# Reading a nanobody interface on a putative endonuclease

The starting design was a 122-residue nanobody that sat against a putative endonuclease from Pseudomonadota, using all three CDR loops and part of its framework. All structures and outcomes here are computed predictions, plausible but untested by experiment.

Target sequence: MRDPIQPCVYILASRRNGTLYTGVTGDLVRRVALHRAATAGFCATYGVHRLVYFELLGRMEDAILREKRVKRWRRAWKLALIEGVNPGWEDLYQSLRTGDLNLAPFAAPPIRGDRRDALGPGPSPDQVRSRPG

Starting nanobody: EVQLVESGGRLVRTGGSLRLSCAASGFTSSIIAMGWFRQAPGKEREVVAAINRVLYKRWHADSVKGRFTISRDNAKNTVYLQMNSLKPEDTAVYYCAARALIVDSTGTKDYWGQGTQVTVSS

Numbering runs sequentially along each chain, not by an antibody scheme, and residues are the nanobody's unless marked as the target's. CDR1 lay along the target's F54–L56 strand, with CDR2 and CDR3 on nearby hydrophobic side chains. A33, F37, A97, R99 and W112 gathered around target F106.

## Around target F106 and along CDR2

Round 1, R99L, scored far below the starting design. Arginine had rested against target F106, whereas the leucine variant could not be placed reliably. A long, flexible cation may suit that aromatic ring better than a branched hydrocarbon.

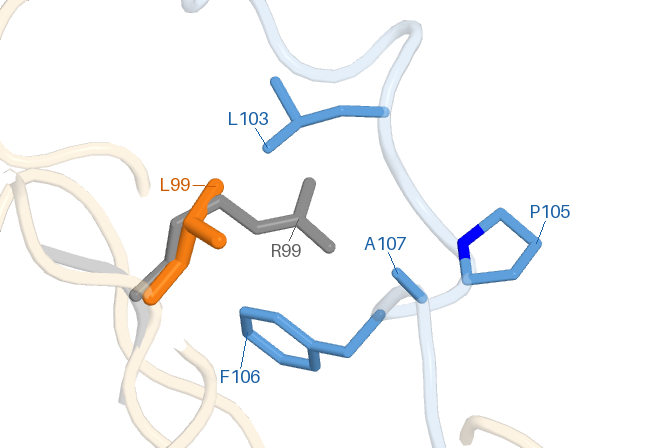
R99L laid onto the earlier pose near target P105 and F106, with the old side chain gray, the new one orange and target residues blue. In every panel, a dashed line is a polar contact in that particular model; the discussion ignores those that don't recur across predictions.

In round 2, K57H scored below the start. This CDR2 lysine had no lasting target contact, so the contacts do not explain why histidine left the pose uncertain.

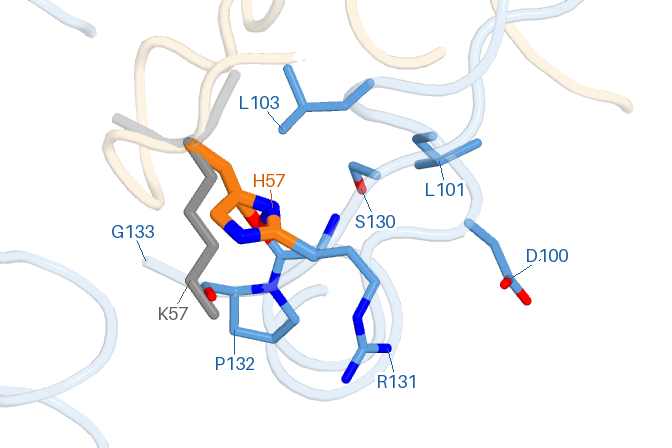
K57H with target D100, L101 and L103.

A33H, in round 3, scored about level with the start. This CDR1 position traded target F106 for target L101 and N102. As the nanobody shifted, S29 and N74 gained packing but S29 lost its backbone hydrogen bond to target L56, perhaps an even exchange. The change was not kept.

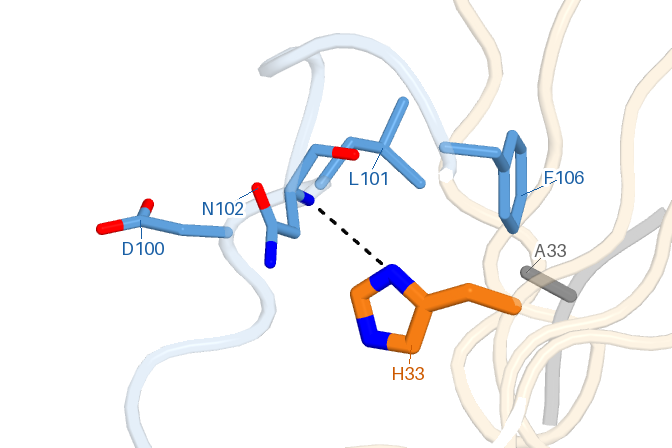
A33H with target L101, N102 and F106.

Round 4 paired R53T/R58H in CDR2 and scored far below the start. R53 had leaned on target L56, R58 had no regular partner, and the variant gave no dependable pose. Lost packing at position 53 is a possible cause, but the changes were not separated.

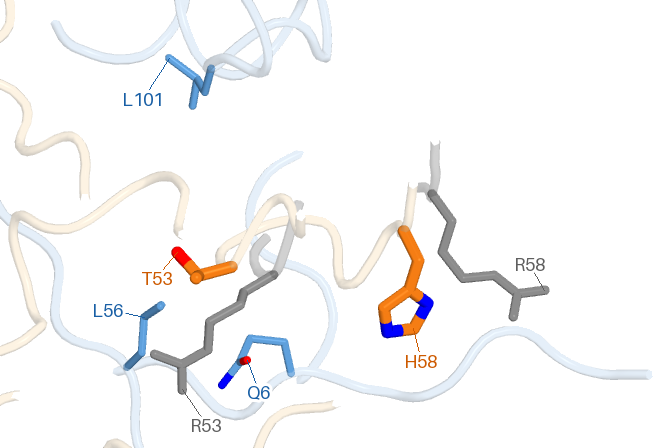
R53T/R58H with target Q6, L56 and L101.

M34L made little difference in round 5 and was set aside. Both side chains only grazed target F106 from CDR1. Elsewhere, L55 reached target L96 and I102 reached target V85, while L101 left target L92.

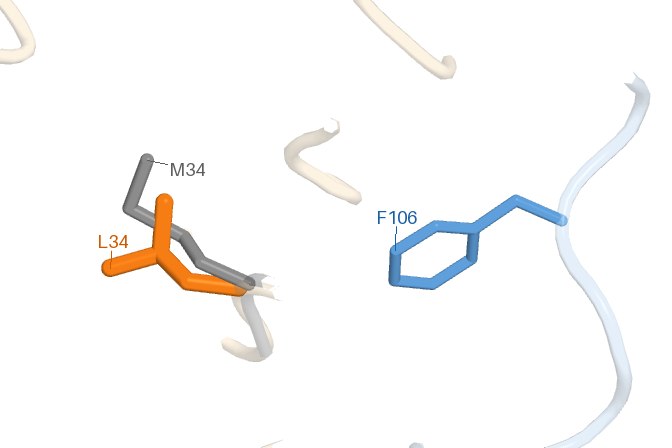
M34L with target F106.

In round 6, W59V scored above the start and became the running best. Tryptophan had found no steady partner, whereas valine packed against target L103. R53 and Y56 gained hydrogen bonds to target Q6 as R72 lost its own, and Y56 moved from target P4 to target I5. The smaller side chain may have let CDR2 settle more snugly.

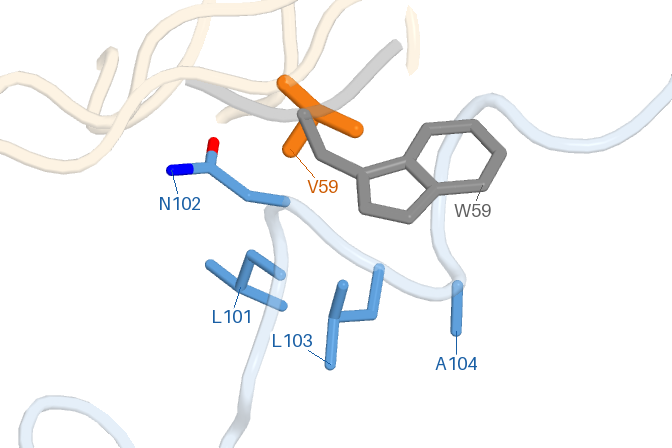
W59V with target L101, N102 and L103.

Round 7, R53W/L55W, scored far below the running best. R53 had hydrogen-bonded to target Q6 and touched target L56, while L55 met target V29. No reliable pose emerged with the tryptophans, possibly because one or both were too bulky.

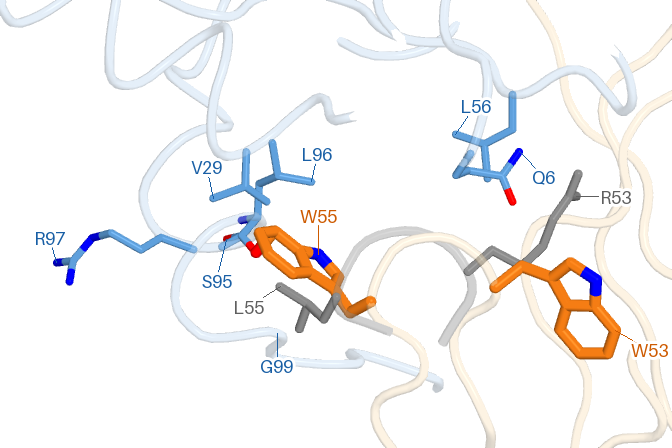
R53W/L55W with target Q6, V29 and L56.

## The target's N-terminal loop and CDR3

Y56V/A98I scored far below the running best in round 8. Y56 had packed against target D3 and I5 and hydrogen-bonded to the backbone of target Q6 and G26. Valine, with neither ring nor hydroxyl, kept only target D3. Position 98 merely brushed target F106 before and after. Losing the tyrosine plausibly hurt, though either change could be responsible.

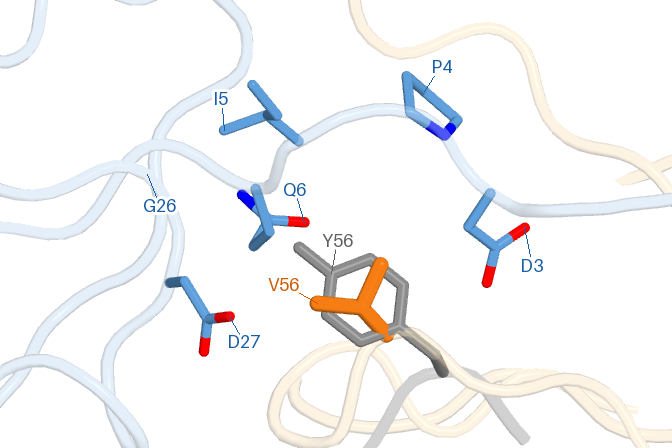
Y56V with target D3, I5, Q6 and G26.

Round 9 tried A98L alone, which scored far below the running best. Alanine had scarcely met target F106, yet leucine left the complex without a trustworthy pose. Together with A98I, this suggests little room at the base of CDR3.

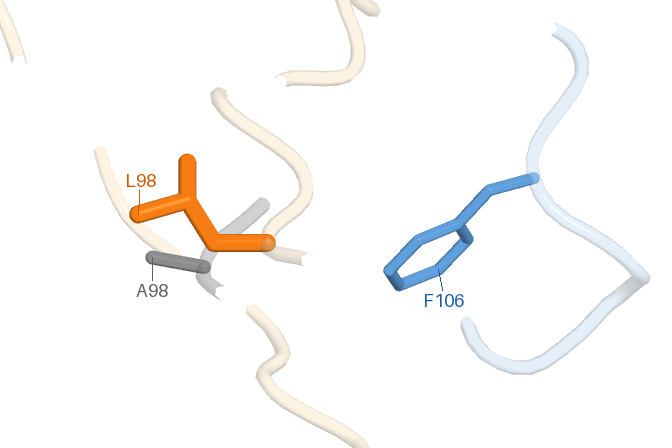
A98L with target F106.

With V103F, round 10 scored above the running best, and the change was carried forward. Valine had touched target N86 and L92. Phenylalanine kept both and added target Y53, F54 and V85. Its ring probably filled this largely hydrophobic patch more fully, outweighing the packing that I32 lost with target L96 and L101.

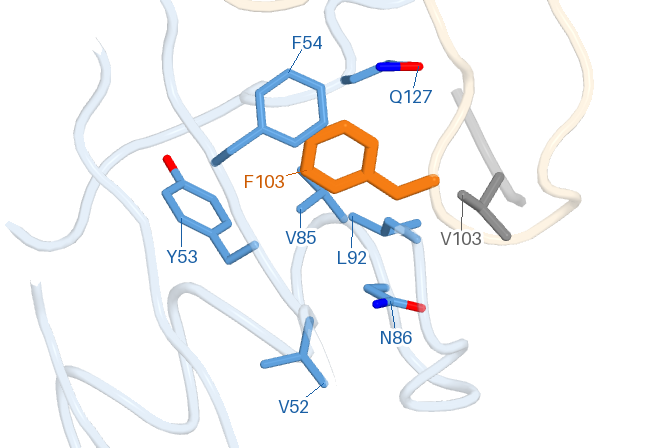
V103F with target Y53, F54, V85, N86 and L92.

Next door, I102N scored far below the running best in round 11. Isoleucine had no consistent target contact, and the asparagine variant could not be positioned with confidence. The contacts offer no explanation, although a hydrophobic residue here might help shape CDR3.

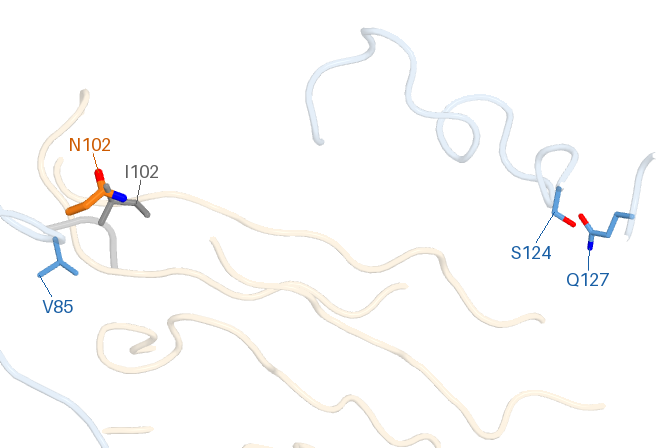
I102N with target V85, S124 and Q127.

Round 12, D104R/G107S, scored above the running best and replaced it. Arginine preserved aspartate's backbone hydrogen bond with target V85 and its packing against target P87, and added a hydrogen bond to the backbone of target G84. Position 107 had no steady contact either way. A long hydrogen-bond donor may suit this helix end, but neither change was tested alone.

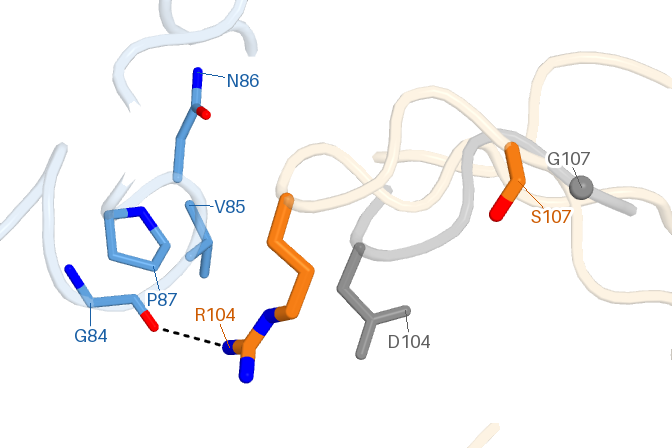
D104R/G107S with target G84, V85 and P87.

In round 13, G26W/R99Y scored far below the running best. Position 26 in CDR1 remained without a regular partner, and tyrosine lay against target F106 as arginine had. The pose shifted, however, costing R53 its hydrogen bond to target Q6 and rearranging CDR2's packing. Alongside R99L, this hints that position 99 supplies more than packing, though G26W may have contributed.

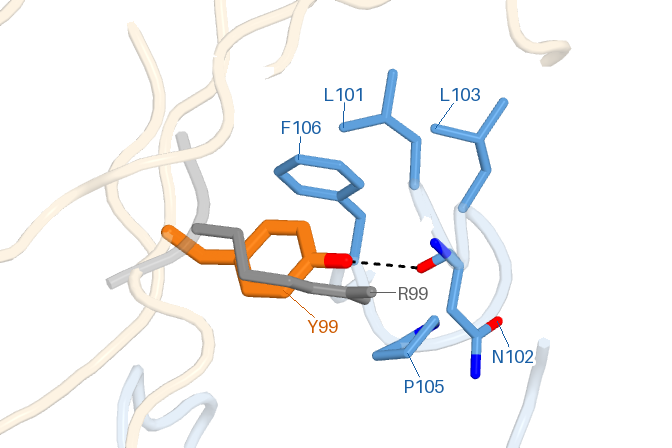
R99Y with target L103, P105 and F106.

## Target D3, Q6 and the F54–L56 strand

I51E scored roughly even with the running best in round 14 and was not retained. The CDR2 isoleucine had only skimmed target L101. Glutamate brought a like charge near target D3, and R53 lost its hydrogen bond to target Q6. The contacts do not explain why this was tolerated.

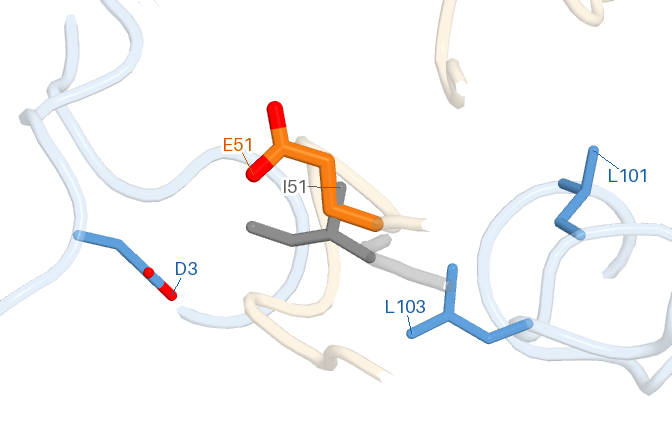
I51E with target D3, L101 and L103.

Round 15, R53N, scored far below the running best. Arginine had hydrogen-bonded to target Q6 and packed against target L56, while the shorter asparagine hardly reached either. S29 also lost its hold on target E55 and L56, despite new contacts elsewhere. Since I51E shed the same R53 hydrogen bond at little cost, arginine's reach and packing may matter more than that bond alone.

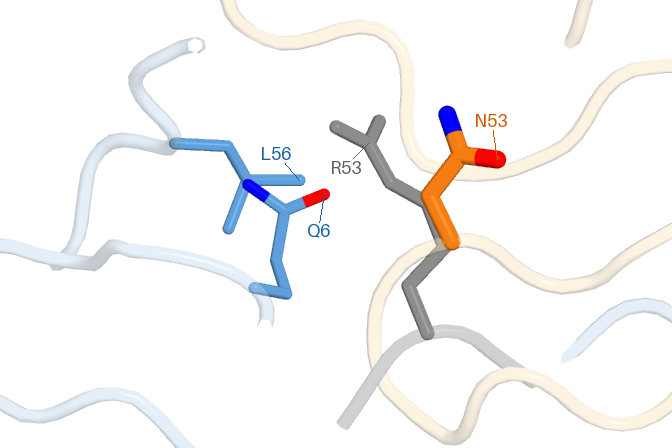
R53N with target Q6 and L56.

R53L/T106A scored below the running best in round 16. Leucine only glanced off target Q6 and no longer met target L56. In CDR3, alanine gave up threonine's packing against target E90 for a faint touch on target S95. Both shorter side chains lost contact, so either may have contributed.

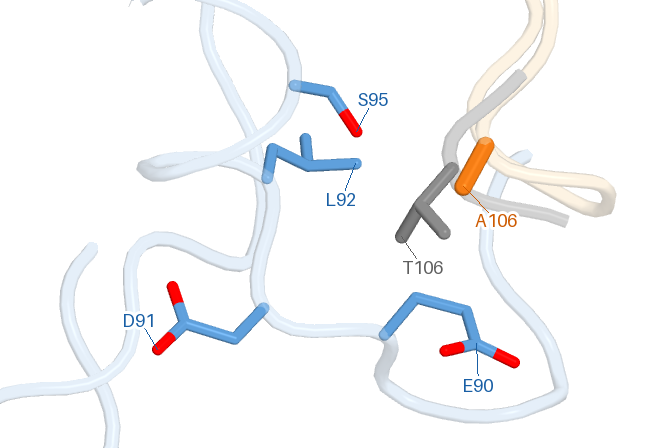
T106A with target E90 and S95.

In round 17, S29W/I32W scored far below the running best. S29 had rested on target E55 and paired its backbone with that of target L56, while I32 touched target F54. The variant had no credible pose, suggesting that CDR1 lay too close to this strand to accept both large rings.

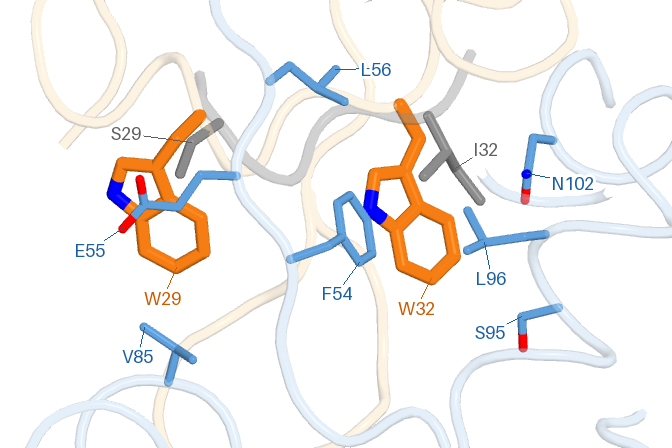
S29W/I32W with target F54, E55 and L56.

## The whole interface

The best design overall came from round 12 and carried W59V/V103F/D104R/G107S. It scored far above the start, and its interface was predicted with confidence.

Final nanobody: EVQLVESGGRLVRTGGSLRLSCAASGFTSSIIAMGWFRQAPGKEREVVAAINRVLYKRVHADSVKGRFTISRDNAKNTVYLQMNSLKPEDTAVYYCAARALIFRSTSTKDYWGQGTQVTVSS

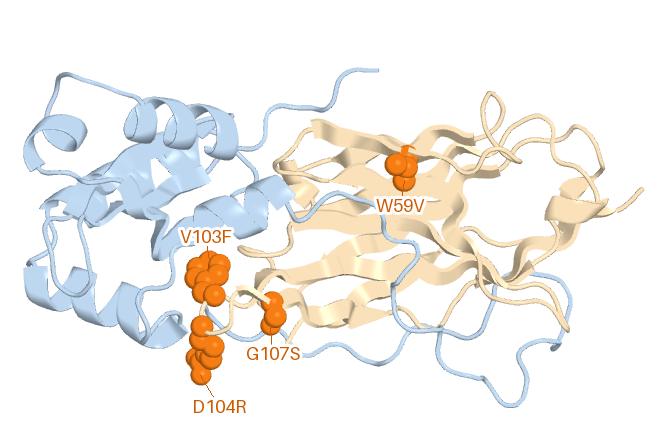
The final complex, with the target pale blue, the nanobody pale orange and the side chains that differ from the start as orange spheres.

The predictions favor a binder that covers two hydrophobic regions. F37, A97, R99 and W112 enclosed target F106, with arginine preferred at position 99 and a small residue at 98. L101 and F103 covered target F54 and L92, where an aromatic ring at 103 outscored valine. Beside them, R104, favored together with S107, hydrogen-bonded to the backbone of target G84 and V85.

In CDR2, the predictions favor a long arginine at 53 to span target Q6 and L56, aliphatic V54 and L55 against target V29, and compact valine over tryptophan at 59. Tyrosine at 56 probably suits the target's N-terminal loop, where R58 also formed a salt bridge with target D3. In CDR1, modestly sized S29 and I32 appear to suit the target's F54–L56 strand.

The predictions argue against paired tryptophans at 29 and 32 or at 53 and 55, a shorter residue at 53 and a larger one at 98. They also caution against assuming that residues without steady contacts are free to change, since both K57H and I102N scored below the running best.